Student: The target is a bacterial DUF5655 domain-containing protein, or possibly one domain of it. Its sequence is MEEGLLEKTGKSLKDWIEVVKKTELDKHKAIIDYLKKEHGFTHGYANFVALKTLKSDTGSMDDSTLLENQYKGKESLKPIYEKLIEGISSFGNDITKTPKKDSLSMIRKRQFALIKPATKTRIDLGLKLKGKEEEGRLGSSGPFGTMCTHRVQLTSVDEVDAEVLDWIKEAYEMAG

The starting design is a 63-residue minibinder: NEFDRYYNEFEDLYNDFYDYYMEDYGDEEETQKFLNKWLNEYLEEYGGKFTDEEIQEMYDEFQ

What is the site like?

Tutor: It spans target helices bearing H28, H43, F48 and L51, and loops bearing K100 to S103, R110 and G142 to M147. The binder's first helix makes most of the contacts, with its second and third adding others. Structures and binding effects alike are computed, not measured, and may be mistaken.

Student: In binder helix 2, E41 rests against target H43 and hydrogen-bonds to the G44 backbone. What does E to R at position 41 do?

Tutor: Predicted affinity falls. No reliable binding pose emerges, so a poor fit for the longer, positive side chain is only an inference.

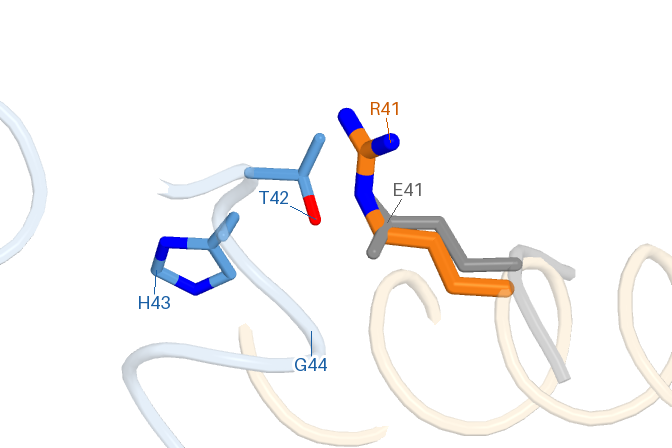
E to R at position 41 near target T42, H43 and G44, with the old side chain gray, the new orange and target residues blue. Throughout, dashed lines are the polar contacts of just the one model drawn; only those that persist from model to model count as bonds in the text.

Student: Binder D19 touches target K101 and bonds to the backbone of K101 and D102. What about D to E at position 19?

Tutor: Predicted affinity rises sharply, making this the running best. Glutamate keeps those bonds and adds hydrogen bonds to target S103. Its extra carbon probably lets it reach further along the loop, despite the nearby negative D102.

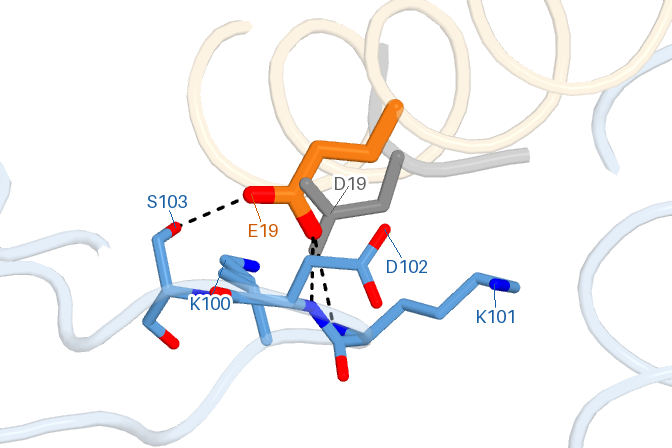
D to E at position 19, beside target K100 to S103.

Student: Binder L13 contacts target F48, while E41 engages target T42, H43 and G44. How do L to W at position 13 and E to L at position 41 fare?

Tutor: They are expected to reduce affinity greatly. W13 meets target L51 instead, and L41 merely leans on G44. Losing glutamate's hydrogen bonds may matter, but so may tryptophan's bulk.

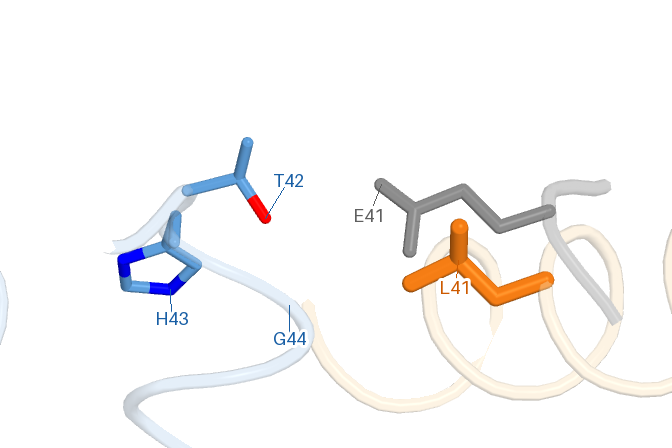
E to L at position 41, beside target T42, H43 and G44.

Student: Take E to L at position 11, D to W at position 12 and Q to S at position 63. The two acids pair with target K128 and K100 respectively, while Q63 grazes T146.

Tutor: Predicted affinity drops steeply, and the variant cannot be placed with confidence. Replacing lysine partners with hydrophobic groups is a plausible cause, though no mutation is isolated.

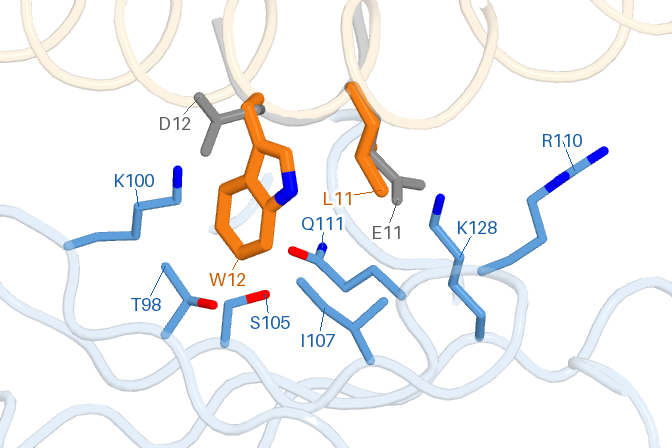
E to L at position 11 and D to W at position 12, overlaid on the earlier pose near target K100, Q111 and K128.

Student: Binder D16 touches target L51 and forms salt bridges with K55 and K100; W38 lies against target G44. What follows from D to E at position 16 with W to F at position 38?

Tutor: A large fall in predicted affinity, with no dependable pose. Both mutations preserve chemical class, so altered reach or size may be responsible, but I cannot say at which position.

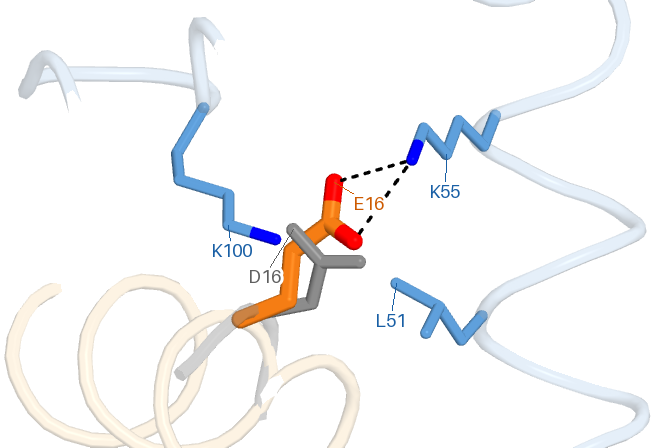
D to E at position 16, near target L51, K55 and K100.

Student: Binder L35 has no consistent target contact. What about L to Y at position 35?

Tutor: It is expected to reduce affinity. Tyrosine finds no lasting partner either, and although binder L13 gains contact with target L51, the contacts do not explain the decline.

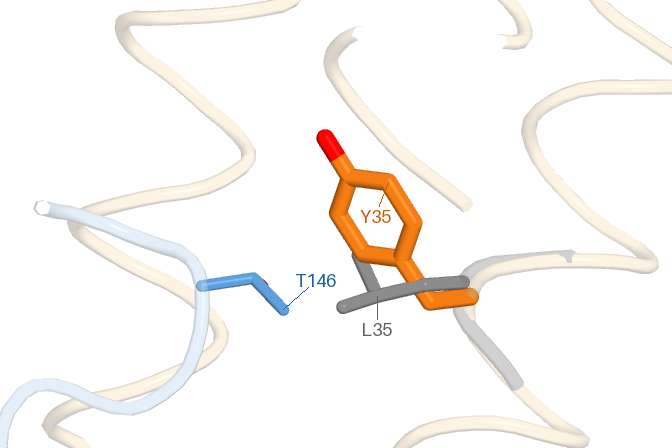
L to Y at position 35, with target T146.

Student: Binder F34 sits against target I32, H43 and N47. What happens with F to N at position 34?

Tutor: Predicted affinity falls a long way, and the pose becomes uncertain. Asparagine is probably too short to maintain the ring's packing here.

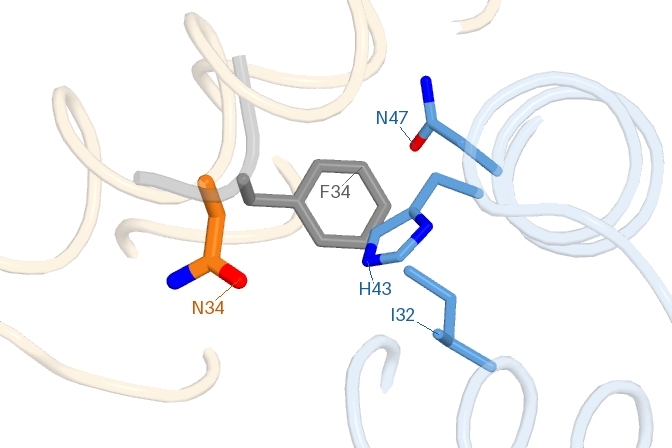
F to N at position 34, overlaid on the earlier pose near target I32, H43 and N47.

Student: Consider D to E at position 16, E to Q at position 28 and F to Y at position 34. D16 and F34 have the contacts described, and E28 only brushes target G142 and G145.

Tutor: Predicted affinity rises, and all three enter the running best. Q28 hydrogen-bonds to the target's G142 backbone, E16 keeps the K55 salt bridge but not the K100 one, and Y34 retains H43. An amide can donate a hydrogen bond to a backbone carbonyl where a carboxylate cannot, which may help, but the credit belongs to the combination.

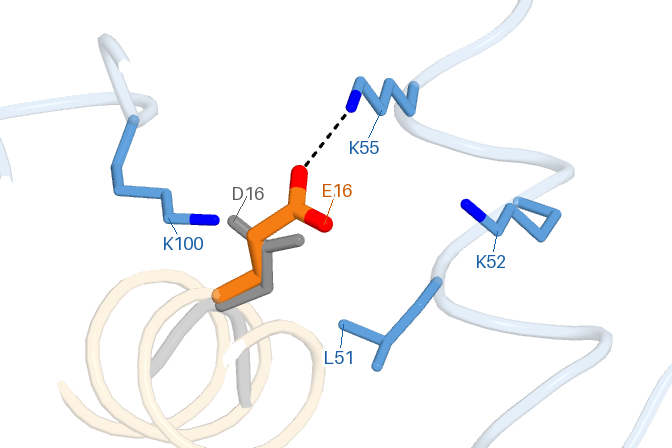
D to E at position 16, among target L51, K52, K55 and K100.

Student: With binder Y34 resting on target H43, what does Y to Q at position 34 do?

Tutor: Predicted affinity is about level, so tyrosine stays. Glutamine still touches H43 and also hydrogen-bonds to it. Reaching H43 may matter more than having a ring, although the shorter asparagine appears in a different background.

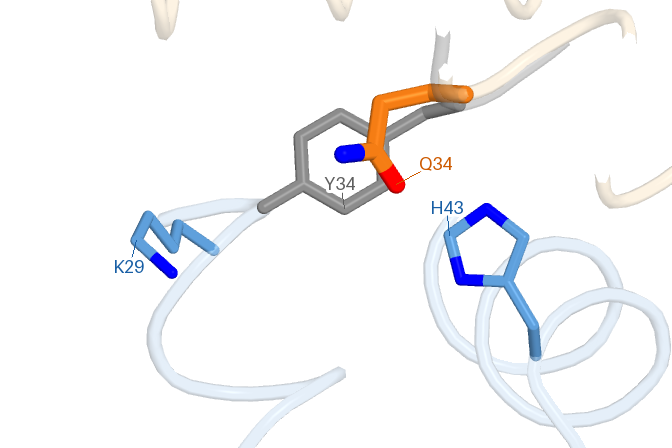
Y to Q at position 34, near target K29 and H43.

Student: Now E to D at position 19, Q to E at position 28 and Q to M at position 32. The old residues hydrogen-bond to the target's K101 to S103 stretch, G142 and T146, respectively.

Tutor: Together they are expected to reduce affinity severely. No trustworthy pose remains. Two reverse adopted mutations and the third removes an amide, so lost loop hydrogen bonds are a likely cause.

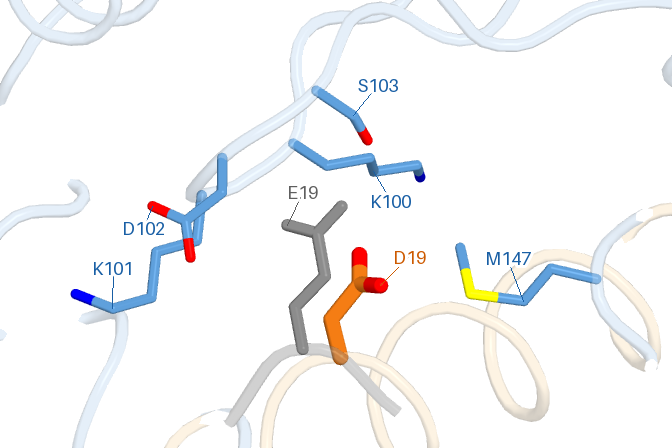
E to D at position 19, overlaid on the earlier pose near target K100 to S103 and M147.

Student: Binder E16 pairs with target K55, while K37 touches target H43 close to the like-charged K36. How about E to K at position 16 with K to Q at position 37?

Tutor: Predicted affinity declines. Both keep their packing, but K16 now puts positive charge beside target K55. That repulsion probably outweighs any relief near K36.

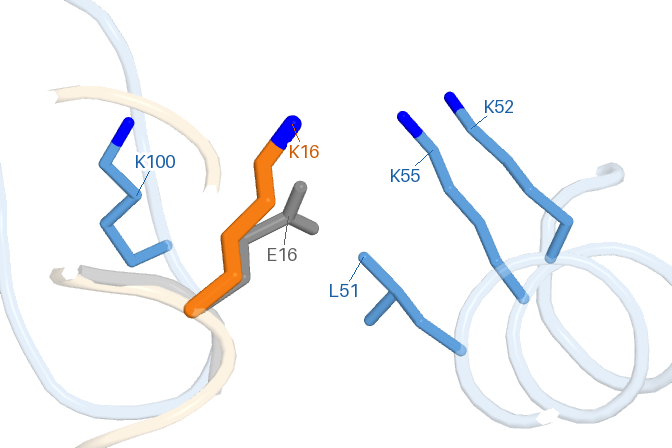
E to K at position 16, among target L51, K52, K55 and K100.

Student: What of Y to E at position 21 with E to Q at position 54? Y21 contacts target H28, and E54 has no regular partner on the target.

Tutor: The pair is expected to enhance affinity and joins the running best. E21 hydrogen-bonds to target H43 and N47, while Q54 remains unengaged. Those new bonds are the likelier explanation, though removing the charge at position 54 could contribute.

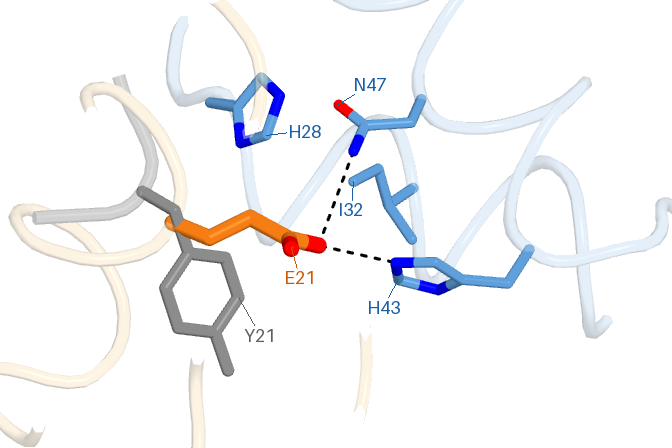
Y to E at position 21, among target H28, I32, H43 and N47.

Student: Binder F17 nestles against target N47, F48 and L51, and Y20 against H28, L51, L54 and K101. What comes of F to K at position 17 with Y to W at position 20?

Tutor: Predicted affinity falls heavily. W20 keeps the same partners, whereas K17 loses target F48 and hydrogen-bonds to H28 and N47. Placing a charge on this largely hydrophobic patch may cost more than those bonds return.

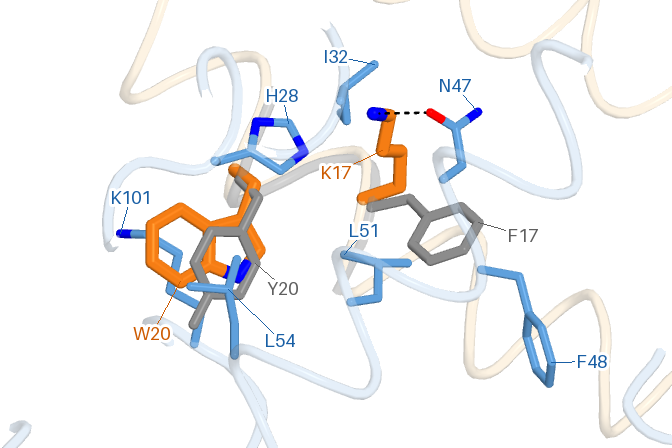
F to K at position 17 and Y to W at position 20, near target H28, N47, F48, L51 and L54.

Student: Binder Y14 lies on target T146 and M147, hydrogen-bonding to T146. And Y to Q at position 14?

Tutor: The loss of predicted affinity is large. Glutamine keeps the same partners, so the local contacts do not readily explain it. Perhaps the broad ring covers them better; contacts also shift elsewhere, including a lost bond from binder N8 to target R110.

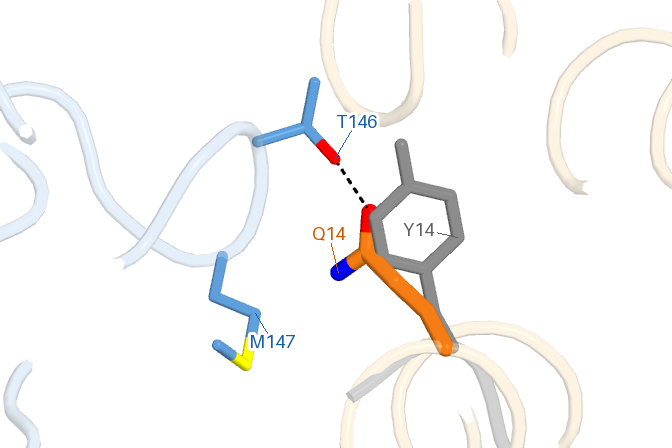
Y to Q at position 14, beside target T146 and M147.

Student: In helix 3, binder E57 forms a salt bridge with target R110. What does E to W at position 57 do?

Tutor: Predicted affinity hardly moves, and E57 is retained. Tryptophan lies against R110, so packing may compensate for the missing charge pair.

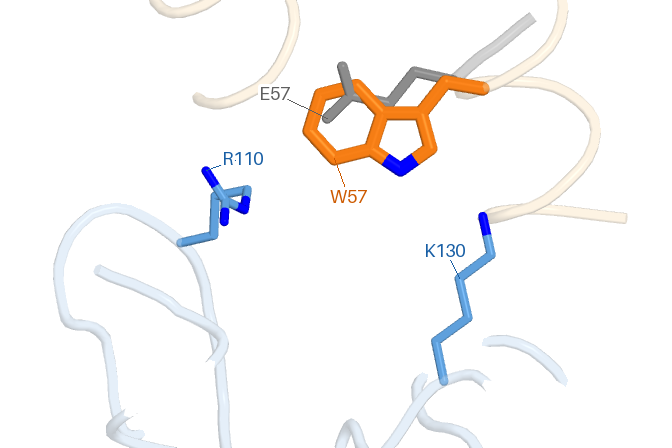
E to W at position 57, near target R110 and K130.

Student: Suppose F to A at position 17, E to W at position 21 and F to W at position 62. F17 covers target N47, F48 and L51, E21 bonds to H43 and N47, and F62 skims K128 and T146.

Tutor: This variant is expected to reduce affinity markedly. A17 reaches only target L51, W21 trades hydrogen bonds for packing against H28, K29, I32 and H43, and W62 stays peripheral. Added bulk apparently fails to replace what positions 17 and 21 lose.

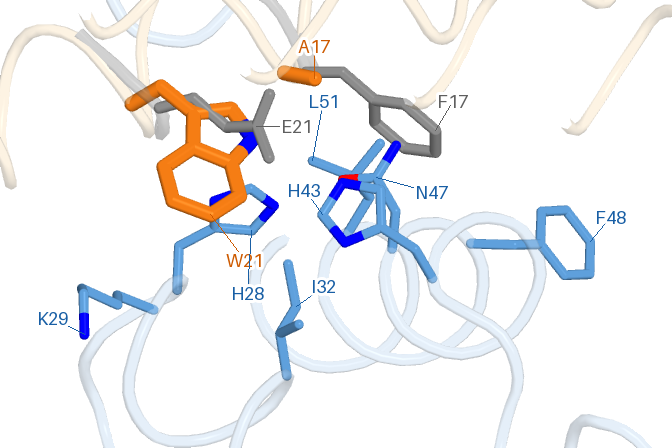
E to W at position 21 and F to A at position 17, near target H28, H43, N47, F48 and L51.

Student: Binder D4 pairs with target K109 and R110. How does D to S at position 4 fare?

Tutor: Predicted affinity is essentially unchanged, and D4 remains. Serine makes no persistent contact, suggesting those salt bridges add little, as is common for charges exposed to water.

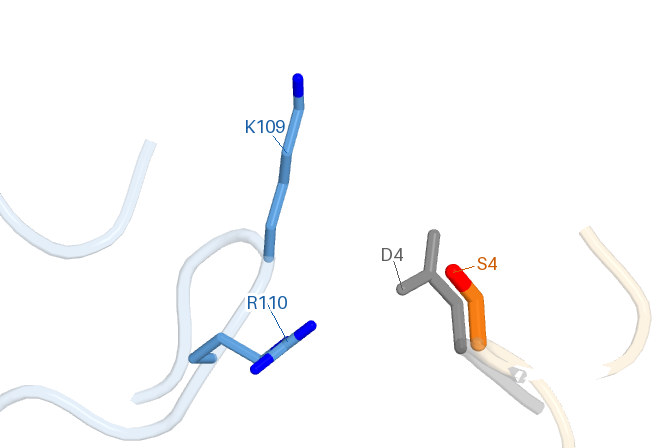
D to S at position 4, near target K109 and R110.

Student: Binder L13 touches target M1 and F48. What about L to P at position 13?

Tutor: Predicted affinity plunges. Proline loses both contacts, and binder D4, N8 and E9 lose interactions too. Lacking a backbone amide hydrogen, it probably distorts helix 1 as well as removing packing.

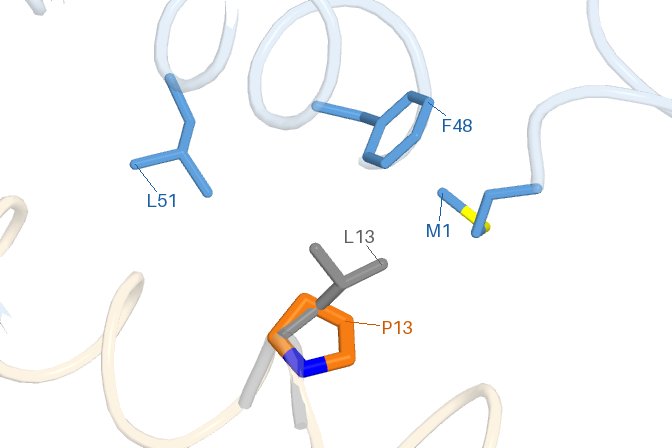
L to P at position 13, near target M1, F48 and L51.

Student: Which design is best overall?

Tutor: The one carrying E16, E19, E21, Q28, Y34 and Q54, with a confidently modelled interface and predicted affinity far above the start: NEFDRYYNEFEDLYNEFYEYEMEDYGDQEETQKYLNKWLNEYLEEYGGKFTDEQIQEMYDEFQ

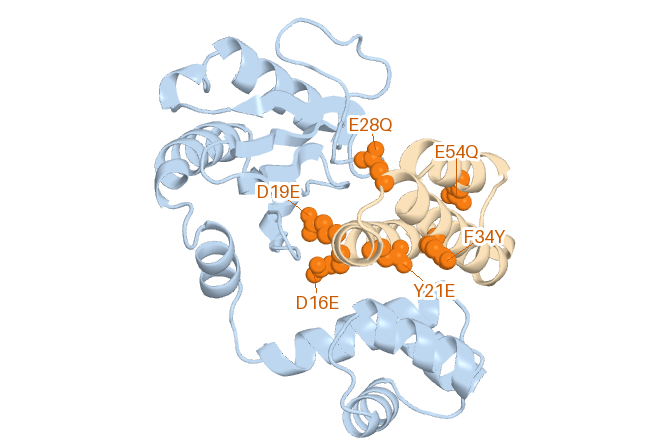
The final complex, with the target pale blue, the binder pale orange and side chains that differ from the start as orange spheres.

Student: So what does this target want from a binder?

Tutor: Most clearly, the predictions favor glutamate at binder position 19, long enough to hydrogen-bond along target K101 to S103. On the same helix they favor tyrosine at 14 against T146 and M147, and leucine at 13 against M1 and F48. Position 34 seems to need enough length to reach target H43, with tyrosine and glutamine about equal.

Combined mutations give less certain support for phenylalanine at 17 on target F48 and L51, and for acids at 11, 12 and 16 facing target K128, K100 and K55. The same caution applies to glutamates at 21 and 41 around target H43, and glutamines at 28 and 32 along the target's G142 to T146 loop. The salt bridges from binder positions 4 and 57 each appear dispensable.

The predictions argue against proline within helix 1, positive charge at 16, 17 or 41, tyrosine at 35, and small side chains where the binder relies on broad packing.